The binder covers a patch of the target made of a helix, the loop and strand that follow it, and a second loop near the start of the chain. Charged side chains surround a small hydrophobic spot on the helix. The target is a stress-response A/B barrel domain-containing protein from Bacteroidota, possibly just one domain of it, and the binder is a nanobody.

Target sequence: MIKHIVIWKFHESANGKTKAENIAEAVKRLLAMEGRIPGLLKIECGENITFNEAYWDLALYTEFDTENSLRIYETHPVHEEVKKCLALVRDKRVALDYMV

Starting nanobody: QVQLVESGGGLVRTGGSLRLSCAASGSFSSDYFMKWYRQAPGLQREWIATIDTENETAYASSVEGRFTGSRENEETVYLYLNNLEPEDTAVYYCEVFDDDIQIEYWGQGTQVTVSS

Predicted structure:
């Protein structure tokens, strides 16, 4: 089981939309990947609930059956479309992959 | 490694215009977005624009309608600064984040000074 975690920080405004509006669109697009990418077993997306400027804005938690499935996901057209949309409005991104 | 060099800064009067450029050199491991930031004296760095590889753009509300970003080619982007005001005085930086290796690259910055 491969776990892939991504955390984003968003700009305060972008594309004529607020941070909250851009986060909501990102959540919609990320969750829409469910069932469309082979080997993507679980997808969960959550906004930060702690009011603290040091905390980032949005987390994605995903599970894959194999490391190869994760590599396929990284270049899958469905994922690439979501990645392009997020990149215009997000500030920073970090990721972590681990196996259990 | 990626190197970024900004240019085109200078002194301009209120209401004036400038074109900034950012030239990237070196090896890239993937497609990347070029971003513009600025930092006024005593303030934190502020994001102002993003230009993607297909010339799609996003702007901070503070500059929307006055600043226009554009990609000339794979290595060069411009930022057109119009209707400049004294509060636009800042060092302007370009930035690239390579998602594949999770590394930030920054230019040295170019000074824009807007006189009243």
């Amino acid at each position: 089981m491969i776990k892939h975690i991504v955390i984003w920080k968003f700009h305060e405004s972008a594309n004529g939309k607020t941070k909250a509006e851009n986060i909501a669109e990102a959540v919609k697009r990320l969750l829409a990947m469910e069932g469309r990418i082979p080997g993507l077993l679980k997808i969960e997306c959550g906004e930060n609930i702690t009011f603290n400027e040091a905390y980032w804005d949005l987390a994605l938690y995903t599970e894959f059956d194999t490391e190869n499935s994760l590599r396929i996901y990284e270049t899958h057209p469905v994922h690439e479309e979501v990645k392009k949309c997020l990149a215009l409005v997000r500030d920073k991104r970090v990721a972590l992959d681990y196996m259990v | 490694q990626v190197q970024l060099v900004e240019s085109g800064g200078g002194l301009v009067r209120t209401g004036g215009s400038l074109r900034l450029s950012c030239a990237a050199s070196g090896s890239f491991s993937s497609d990347y977005f070029m971003k513009w930031y600025r930092q006024a004296p005593g303030l934190q760095r502020e994001w102002i624009a993003t230009i993607d590889t297909e010339n799609e753009t996003a702007y901070a509300s503070s500059v929307e309608g006055r600043f226009t970003g554009s990609r000339e080619n794979e290595e060069t982007v411009y930022l057109y600064l119009n209707n400049l005001e004294p509060e636009d005085t800042a060092v302007y930086y370009c930035e690239v984040f390579d998602d594949d290796i999770q590394i930030e690259y920054w230019g040295q910055g170019t000074q824009v000074t807007v006189s009243s």

Residues are numbered sequentially along each chain, not by an antibody scheme. All structures and outcomes here are computed predictions, untested by experiment. Each design mutates the running best, initially the starting nanobody, and is compared with it.

## Design 1: Glu54Tyr + Glu56Pro

In the binder's CDR2 loop, Glu54 forms a salt bridge with target Lys84, and Glu56 grazes target Leu88. Does this variant become less sticky toward the target?

Prediction: Yes, much less sticky, so it is set aside.

No reliable pose emerges. Tyrosine cannot replace the salt bridge and proline restricts the backbone, so either could be responsible.

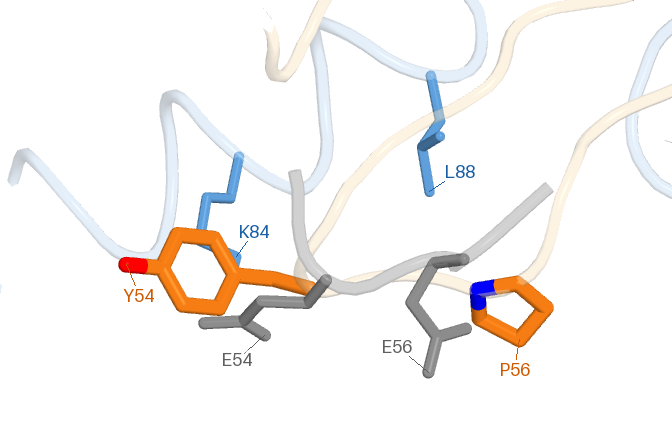
Glu54Tyr + Glu56Pro laid onto the earlier pose near target Lys84 and Leu88, with old side chains gray, new ones orange and target residues blue. Each close-up shows one of several predicted models, with close polar atoms joined by dashes; only those that persist from model to model count as bonds in the text.

## Design 2: Lys35Asp + Ala58Thr

Binder Lys35, assigned to CDR1, hydrogen-bonds to target His11 and the backbone of target Arg90. Ala58 in CDR2 rests on target Leu88. Is this pair bad news for binding?

Prediction: Yes, very bad news.

Again the pose is uncertain. Aspartate cannot donate lysine's hydrogen bonds, and threonine may crowd the target's leucine.

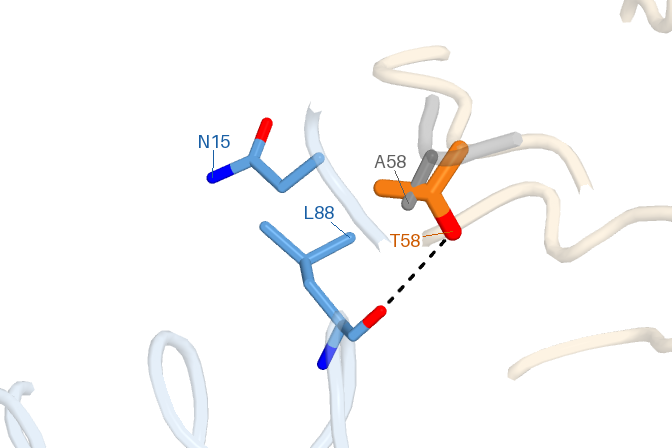
Ala58Thr beside target Asn15 and Leu88.

## Design 3: Lys35Leu + Thr57Gly

Binder Lys35 has those same hydrogen bonds, while Thr57 in CDR2 brushes target Asn15 and Leu88. Does the variant lose or gain affinity relative to the running best?

Prediction: It loses affinity.

The binder cannot be placed with confidence. Leucine also lacks a hydrogen-bond donor in its side chain, which may matter, though glycine could loosen CDR2 too.

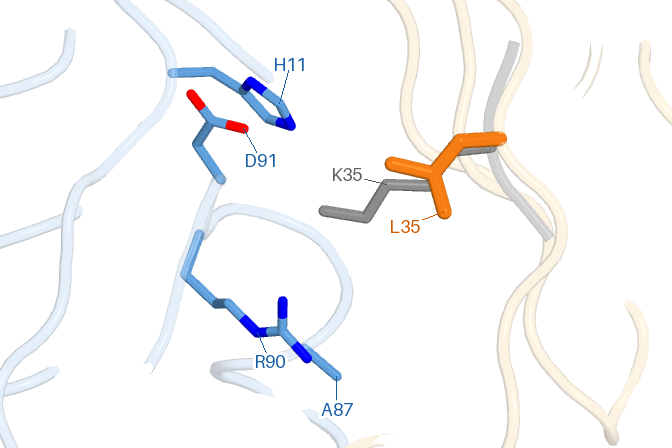
Lys35Leu near target His11, Ala87, Arg90 and Asp91.

## Design 4: Phe97Val + Gln102Tyr

In the binder's CDR3, Phe97 lightly touches target Arg90 and Arg93, and Gln102 skims target Arg93, Val94 and Ala95. Does the binder become less sticky?

Prediction: No, it becomes stickier, and this is the new running best.

Val97 only grazes Arg90, Tyr102 only grazes Arg93, and binder Trp47 loses its hydrogen bond to target His11. These contacts do not explain the gain.

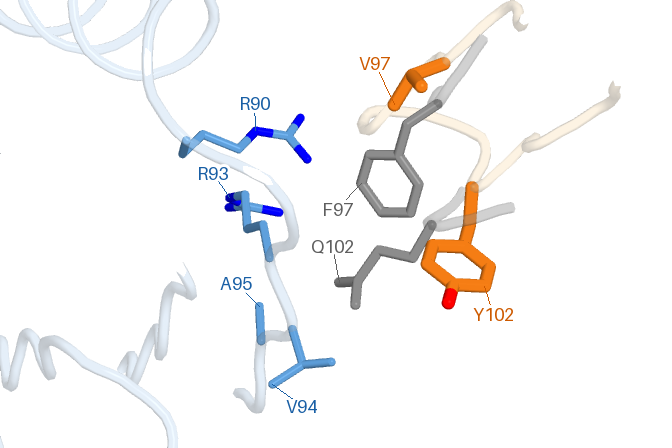
Phe97Val + Gln102Tyr near target Arg90, Arg93, Val94 and Ala95.

## Design 5: Val97Trp + Asp99Gln

Binder Val97 sits at the edge of target Arg90, with which Asp99, also in CDR3, forms a salt bridge. Is this change bad news for binding?

Prediction: Yes, it's bad news.

Trp97 packs against Arg90, Gln99 lies against target Lys83, and binder Phe33 and Tyr102 add packing. The extra contact apparently cannot make up for the lost charge pair.

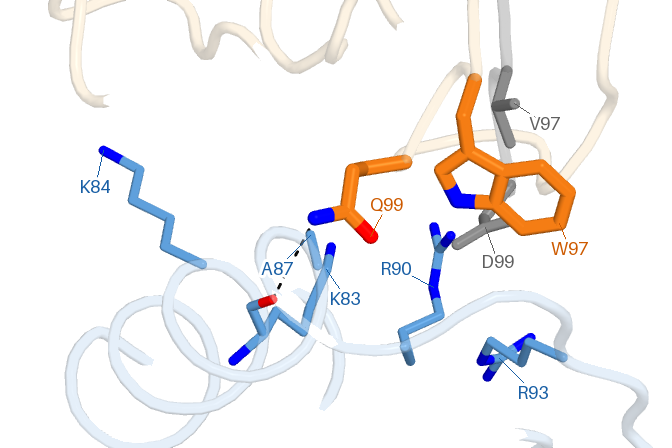
Val97Trp + Asp99Gln near target Lys83, Ala87 and Arg90.

## Design 6: Phe33Leu + Glu56Asn

Binder Phe33 in CDR1 rests on target Ala87, and Glu56 just reaches target Leu88. Is affinity lost or gained?

Prediction: It is gained, and both mutations carry forward.

Leu33 still covers Ala87 and Asn56 settles onto Leu88, although a backbone hydrogen bond between binder Tyr59 and target Asn15 goes. A shorter, uncharged side chain may suit the leucine better, but neither mutation is tested alone.

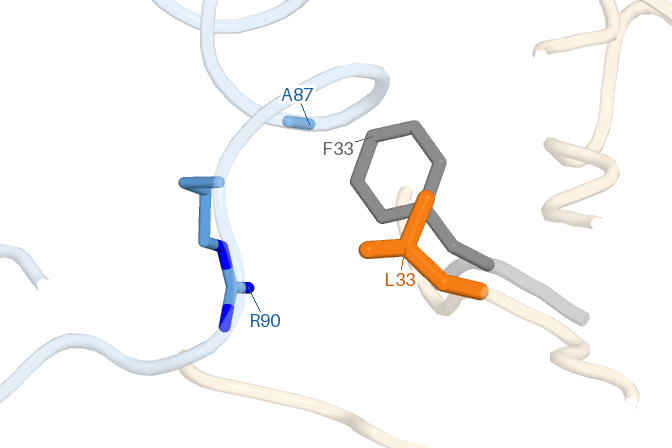
Phe33Leu beside target Ala87 and Arg90.

## Design 7: Asp52Met + Tyr59Leu

In the binder's CDR2, Asp52 packs against target Leu88, and Tyr59 retains a backbone-to-backbone hydrogen bond with target Asn15. Does this variant become less sticky?

Prediction: Yes, less sticky.

Met52 contacts both Lys84 and Leu88 on the target, but Leu59 merely skims target Ser13, Ala14 and Asn15. Losing the backbone bond is a plausible cause.

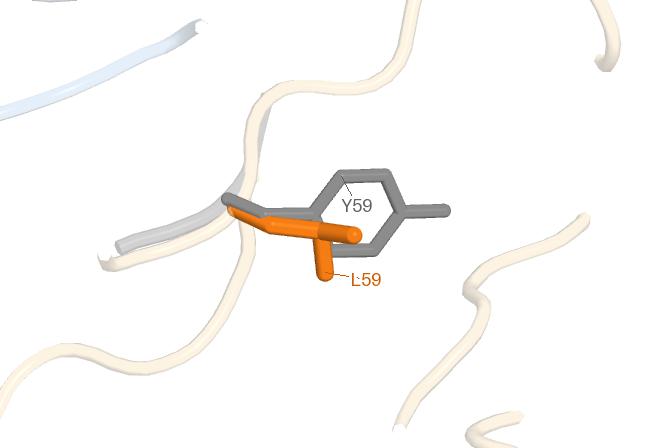
Tyr59Leu, with no target residue close enough to be drawn.

## Design 8: Leu33Val + Asp99Glu

Binder Leu33 covers target Ala87, and Asp99 pairs with target Arg90. Are these mutations bad news for binding?

Prediction: No, they're good news, and this becomes the running best.

Val33 hardly reaches Ala87. Glu99 keeps the salt bridge and adds a backbone hydrogen bond with target Lys83. Binder Tyr102 now packs on target Arg93, while binder Lys35 loses a bond to the backbone of target Asp91. Glutamate's longer reach may help CDR3 settle, though valine could contribute too.

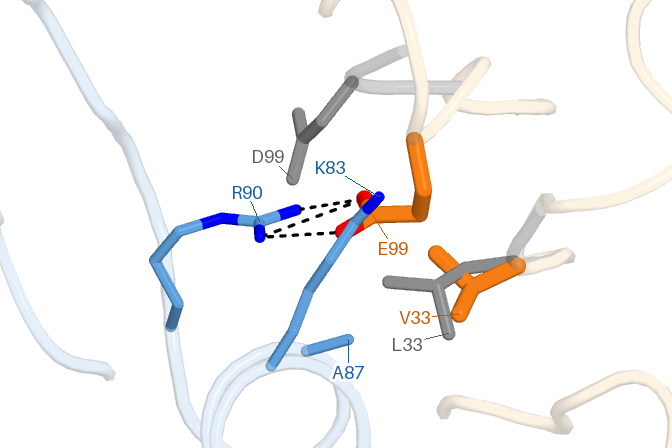
Leu33Val + Asp99Glu near target Lys83, Ala87 and Arg90, with the old binder laid onto the new pose.

## Design 9: Asp31Glu + Tyr59Asp

Binder Asp31 in CDR1 forms a salt bridge with target Lys83 but sits near the like-charged target Glu80. Tyr59 bonds to target Asn15 through its backbone. Does the variant lose or gain affinity?

Prediction: Neither, so the running best stays.

Glu31 loses the bridge and remains near Glu80, while Asp59 keeps the backbone bond and adds hydrogen bonding to Asn15. Binder Glu99 gains packing on target Ala87, and Asn56 loses its packing on target Leu88. The changes may cancel.

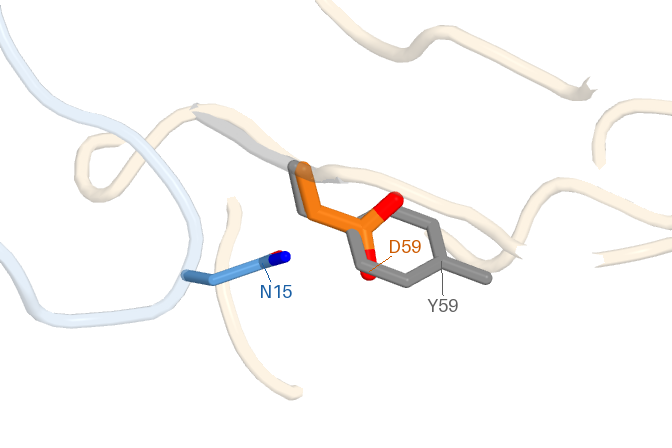
Tyr59Asp beside target Asn15.

## Design 10: Ala58Gly + Tyr59Ile

Binder Ala58 rests on target Leu88, next to Tyr59 and its backbone bond with target Asn15. Does the binder become less sticky?

Prediction: No, about equally sticky, and the pair is not kept.

Gly58 makes only glancing contact, but Ile59 preserves and supplements the bonding to Asn15, and binder Tyr102 gains packing on target Arg90. Position 59 seems to work mainly through its backbone.

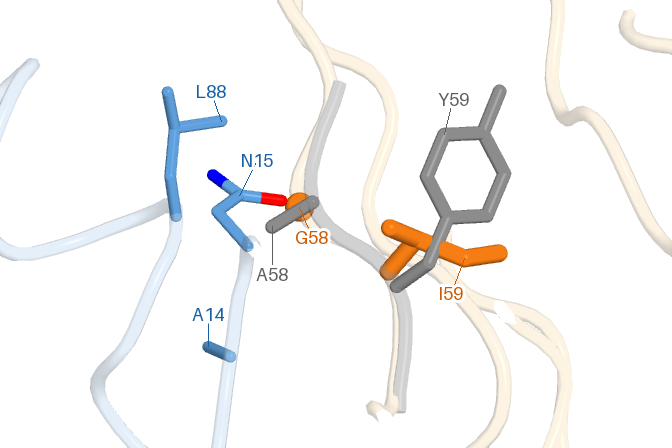
Ala58Gly + Tyr59Ile near target Ala14, Asn15 and Leu88.

## Design 11: Val33Leu + Ala58Gly

Binder Val33 grazes target Ala87, and Ala58 lies against target Leu88. Is this combination bad news for binding?

Prediction: Yes, it's bad news.

Leu33 regains contact with Ala87, but Gly58 only brushes Leu88, and binder Asp52 and Asn56 stop packing there too. Uncovering that leucine probably costs more than covering the alanine repays.

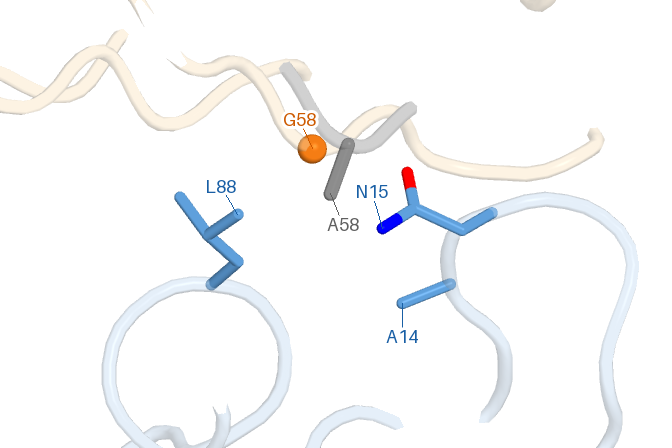
Ala58Gly near target Ala14, Asn15 and Leu88.

## Design 12: Thr50Trp + Tyr59Trp

Binder Thr50 in CDR2 packs on target Leu88, and Tyr59 holds the backbone of target Asn15. Does affinity fall or rise?

Prediction: It falls sharply.

Trp50 touches Leu88 and hydrogen-bonds to Asn15, but Trp59 has no stable contact. Binder Asp31 and Glu54 lose their salt bridges, and Asp52 its packing on Leu88. Such scattered losses suggest that the added bulk shifts the binder.

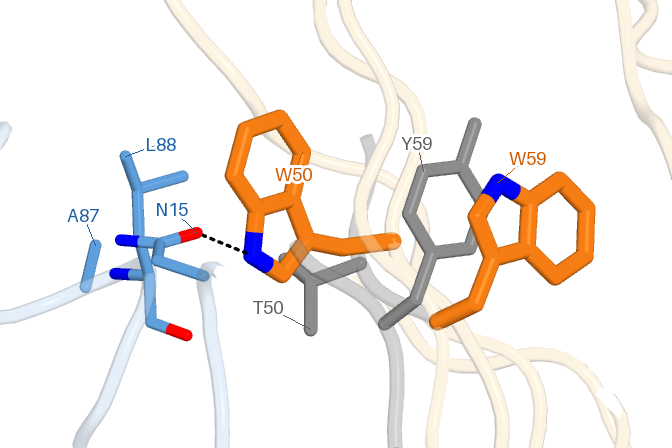
Thr50Trp + Tyr59Trp near target Asn15, Ala87 and Leu88.

## Design 13: Thr57Ser + Asp100Pro

Binder Thr57 brushes target Asn15 and Leu88, and Asp100 in CDR3 forms a salt bridge with target Lys83. Does this variant become less sticky?

Prediction: Yes, less sticky.

Ser57 gains a backbone hydrogen bond with Asn15, and binder Tyr102 bonds to target Arg93. However, Pro100 scarcely reaches Lys83, and neighboring Glu99 loses its backbone bond there. Proline may distort this stretch of CDR3.

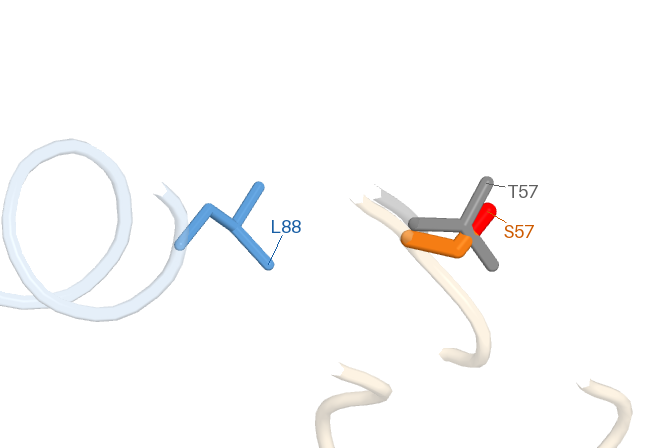
Thr57Ser beside target Leu88.

## Design 14: Thr57His + Tyr59Ile

Both binder positions face target Asn15, Thr57 loosely and Tyr59 through a backbone bond. Is changing them bad news for binding?

Prediction: No, neither good nor bad, and the running best stands.

His57 and Ile59 both make backbone hydrogen bonds with Asn15, and binder Tyr102 packs on target Arg90. The additions bring no clear benefit, perhaps because water bonds to this loop just as well.

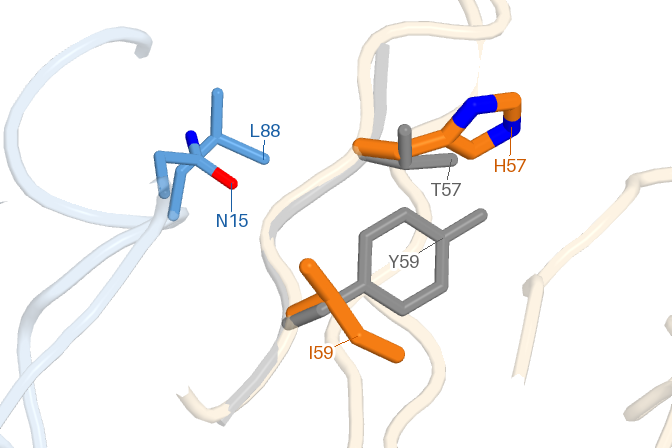
Thr57His + Tyr59Ile near target Asn15 and Leu88.

## Design 15: Asn56Ile + Asp100Phe

Binder Asn56 lies on target Leu88, and Asp100 pairs with target Lys83. Does the variant lose or gain affinity?

Prediction: Neither gain nor loss, so it is not adopted.

Ile56 keeps the packing, while Phe100 makes no lasting contact. The salt bridge may be dispensable, since binder Asp31 also pairs with Lys83, or isoleucine may offset its loss.

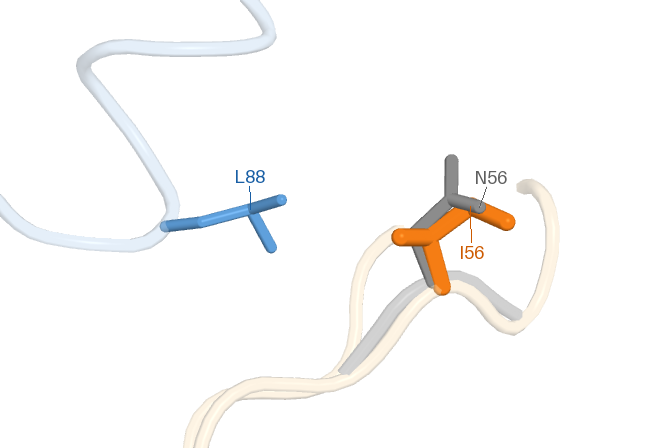
Asn56Ile beside target Leu88.

## Design 16: Lys35Phe + Tyr102Asp

Binder Lys35 bonds to the backbone of target Arg90, despite their like charges, and Tyr102 packs on target Arg93. Does the binder become less sticky?

Prediction: Yes, far less sticky.

Phe35 merely grazes target Ala87. Asp102 forms a salt bridge with Arg93, but binder Asp31 and Glu99 lose their bonds to target Lys83. The new charge pair apparently cannot compensate for removing both the lysine and the tyrosine.

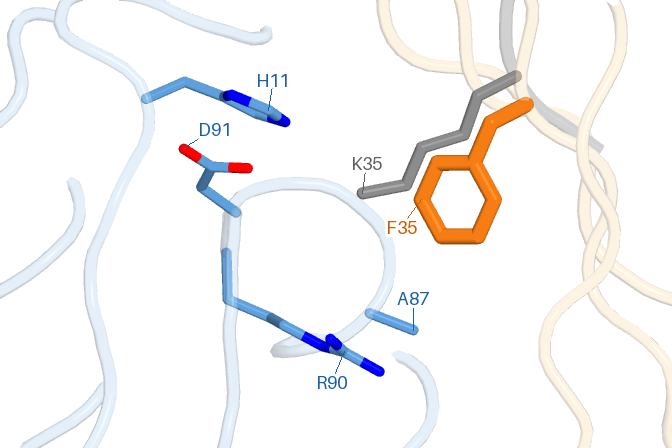
Lys35Phe near target His11, Ala87, Arg90 and Asp91.

## Design 17: Asn56Trp + Tyr102Gln

Binder Asn56 rests against target Leu88, and Tyr102 against target Arg93. Is this pair bad news for binding?

Prediction: Yes, very bad news.

Trp56 still packs on Leu88, but Gln102 has no steady partner. Binder Glu99 trades its bond with target Lys83 for packing on target Arg90, and Lys35 bonds to target His11. Aromatic rings lie well against arginine, so the missing tyrosine may matter, as may tryptophan's bulk.

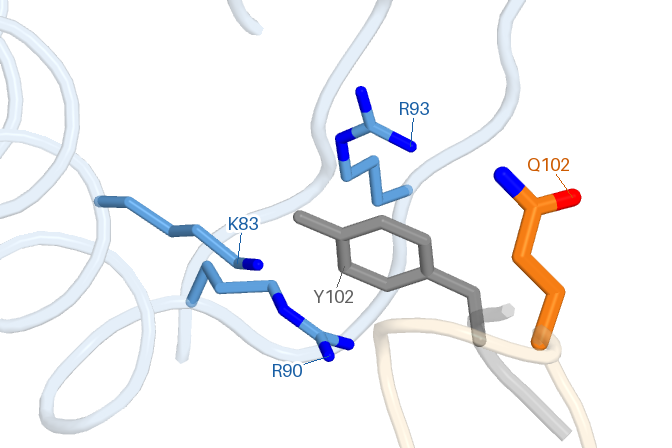
Tyr102Gln near target Lys83, Arg90 and Arg93.

## Design 18: Asp31Gly + Glu99Ile

Binder Asp31 pairs with target Lys83 near target Glu80, while Glu99 bonds to both Lys83 and target Arg90. Is affinity lost or gained?

Prediction: It is lost.

Gly31 falls out of contact, and Ile99 packs on target Lys83 and Ala87. Binder Lys35 bonds to target His11, but Asp100 now sits near the like-charged Glu80. As in design 5, packing seems a poor substitute for an acid at position 99.

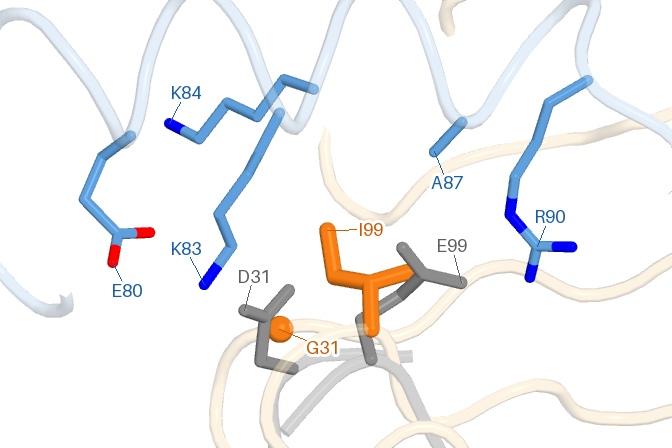
Asp31Gly + Glu99Ile near target Glu80, Lys83, Ala87 and Arg90.

## What this target wants

The overall best is design 8, which differs from the start by Phe33Val + Glu56Asn + Phe97Val + Asp99Glu + Gln102Tyr. It is predicted to bind far better than the starting nanobody, with moderate confidence in the interface.

Final nanobody: QVQLVESGGGLVRTGGSLRLSCAASGSFSSDYVMKWYRQAPGLQREWIATIDTENNTAYASSVEGRFTGSRENEETVYLYLNNLEPEDTAVYYCEVVDEDIYIEYWGQGTQVTVSS

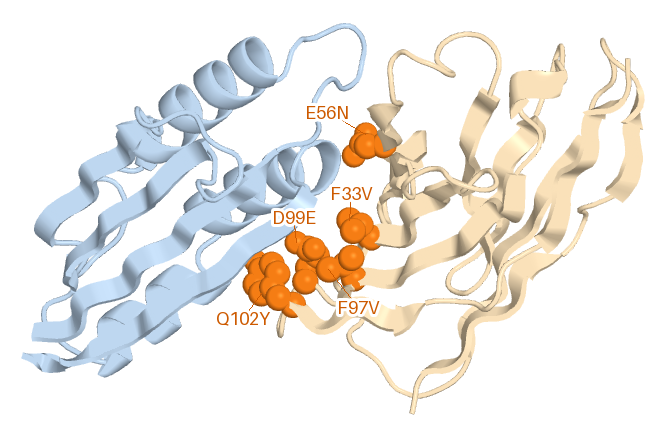
The final complex, with the target pale blue, the binder pale orange and side chains that differ from the start as orange spheres.

Because the mutations came in pairs, each positional preference is an inference. The predictions favor acids facing the target's positive charges: binder Glu99 against Arg90, Glu54 against Lys84, and Asp31 and Asp100 around Lys83, though either of the last two can be changed in some pairings. They also favor binder Lys35, which bonds to the backbone of target Arg90, and an aromatic Tyr102 against target Arg93.

Around target Leu88, the predictions favor compact side chains, as in binder Thr50, Asp52, Asn56 and Ala58. Valine suffices at binder positions 33 and 97. Position 59 accepts tyrosine, isoleucine or aspartate, all of which keep the backbone bond with target Asn15. The binder's framework residues Trp47, on target His11 and Ala14, and Ser61, bonded to target Ser13, complete the interface but were never varied.

The predictions argue against replacing binder Lys35 or Tyr102, removing the charge at 99, and introducing tryptophan or proline at the CDR2 and CDR3 positions tried. On this surface, new contacts seldom appear to repay the loss of established ones.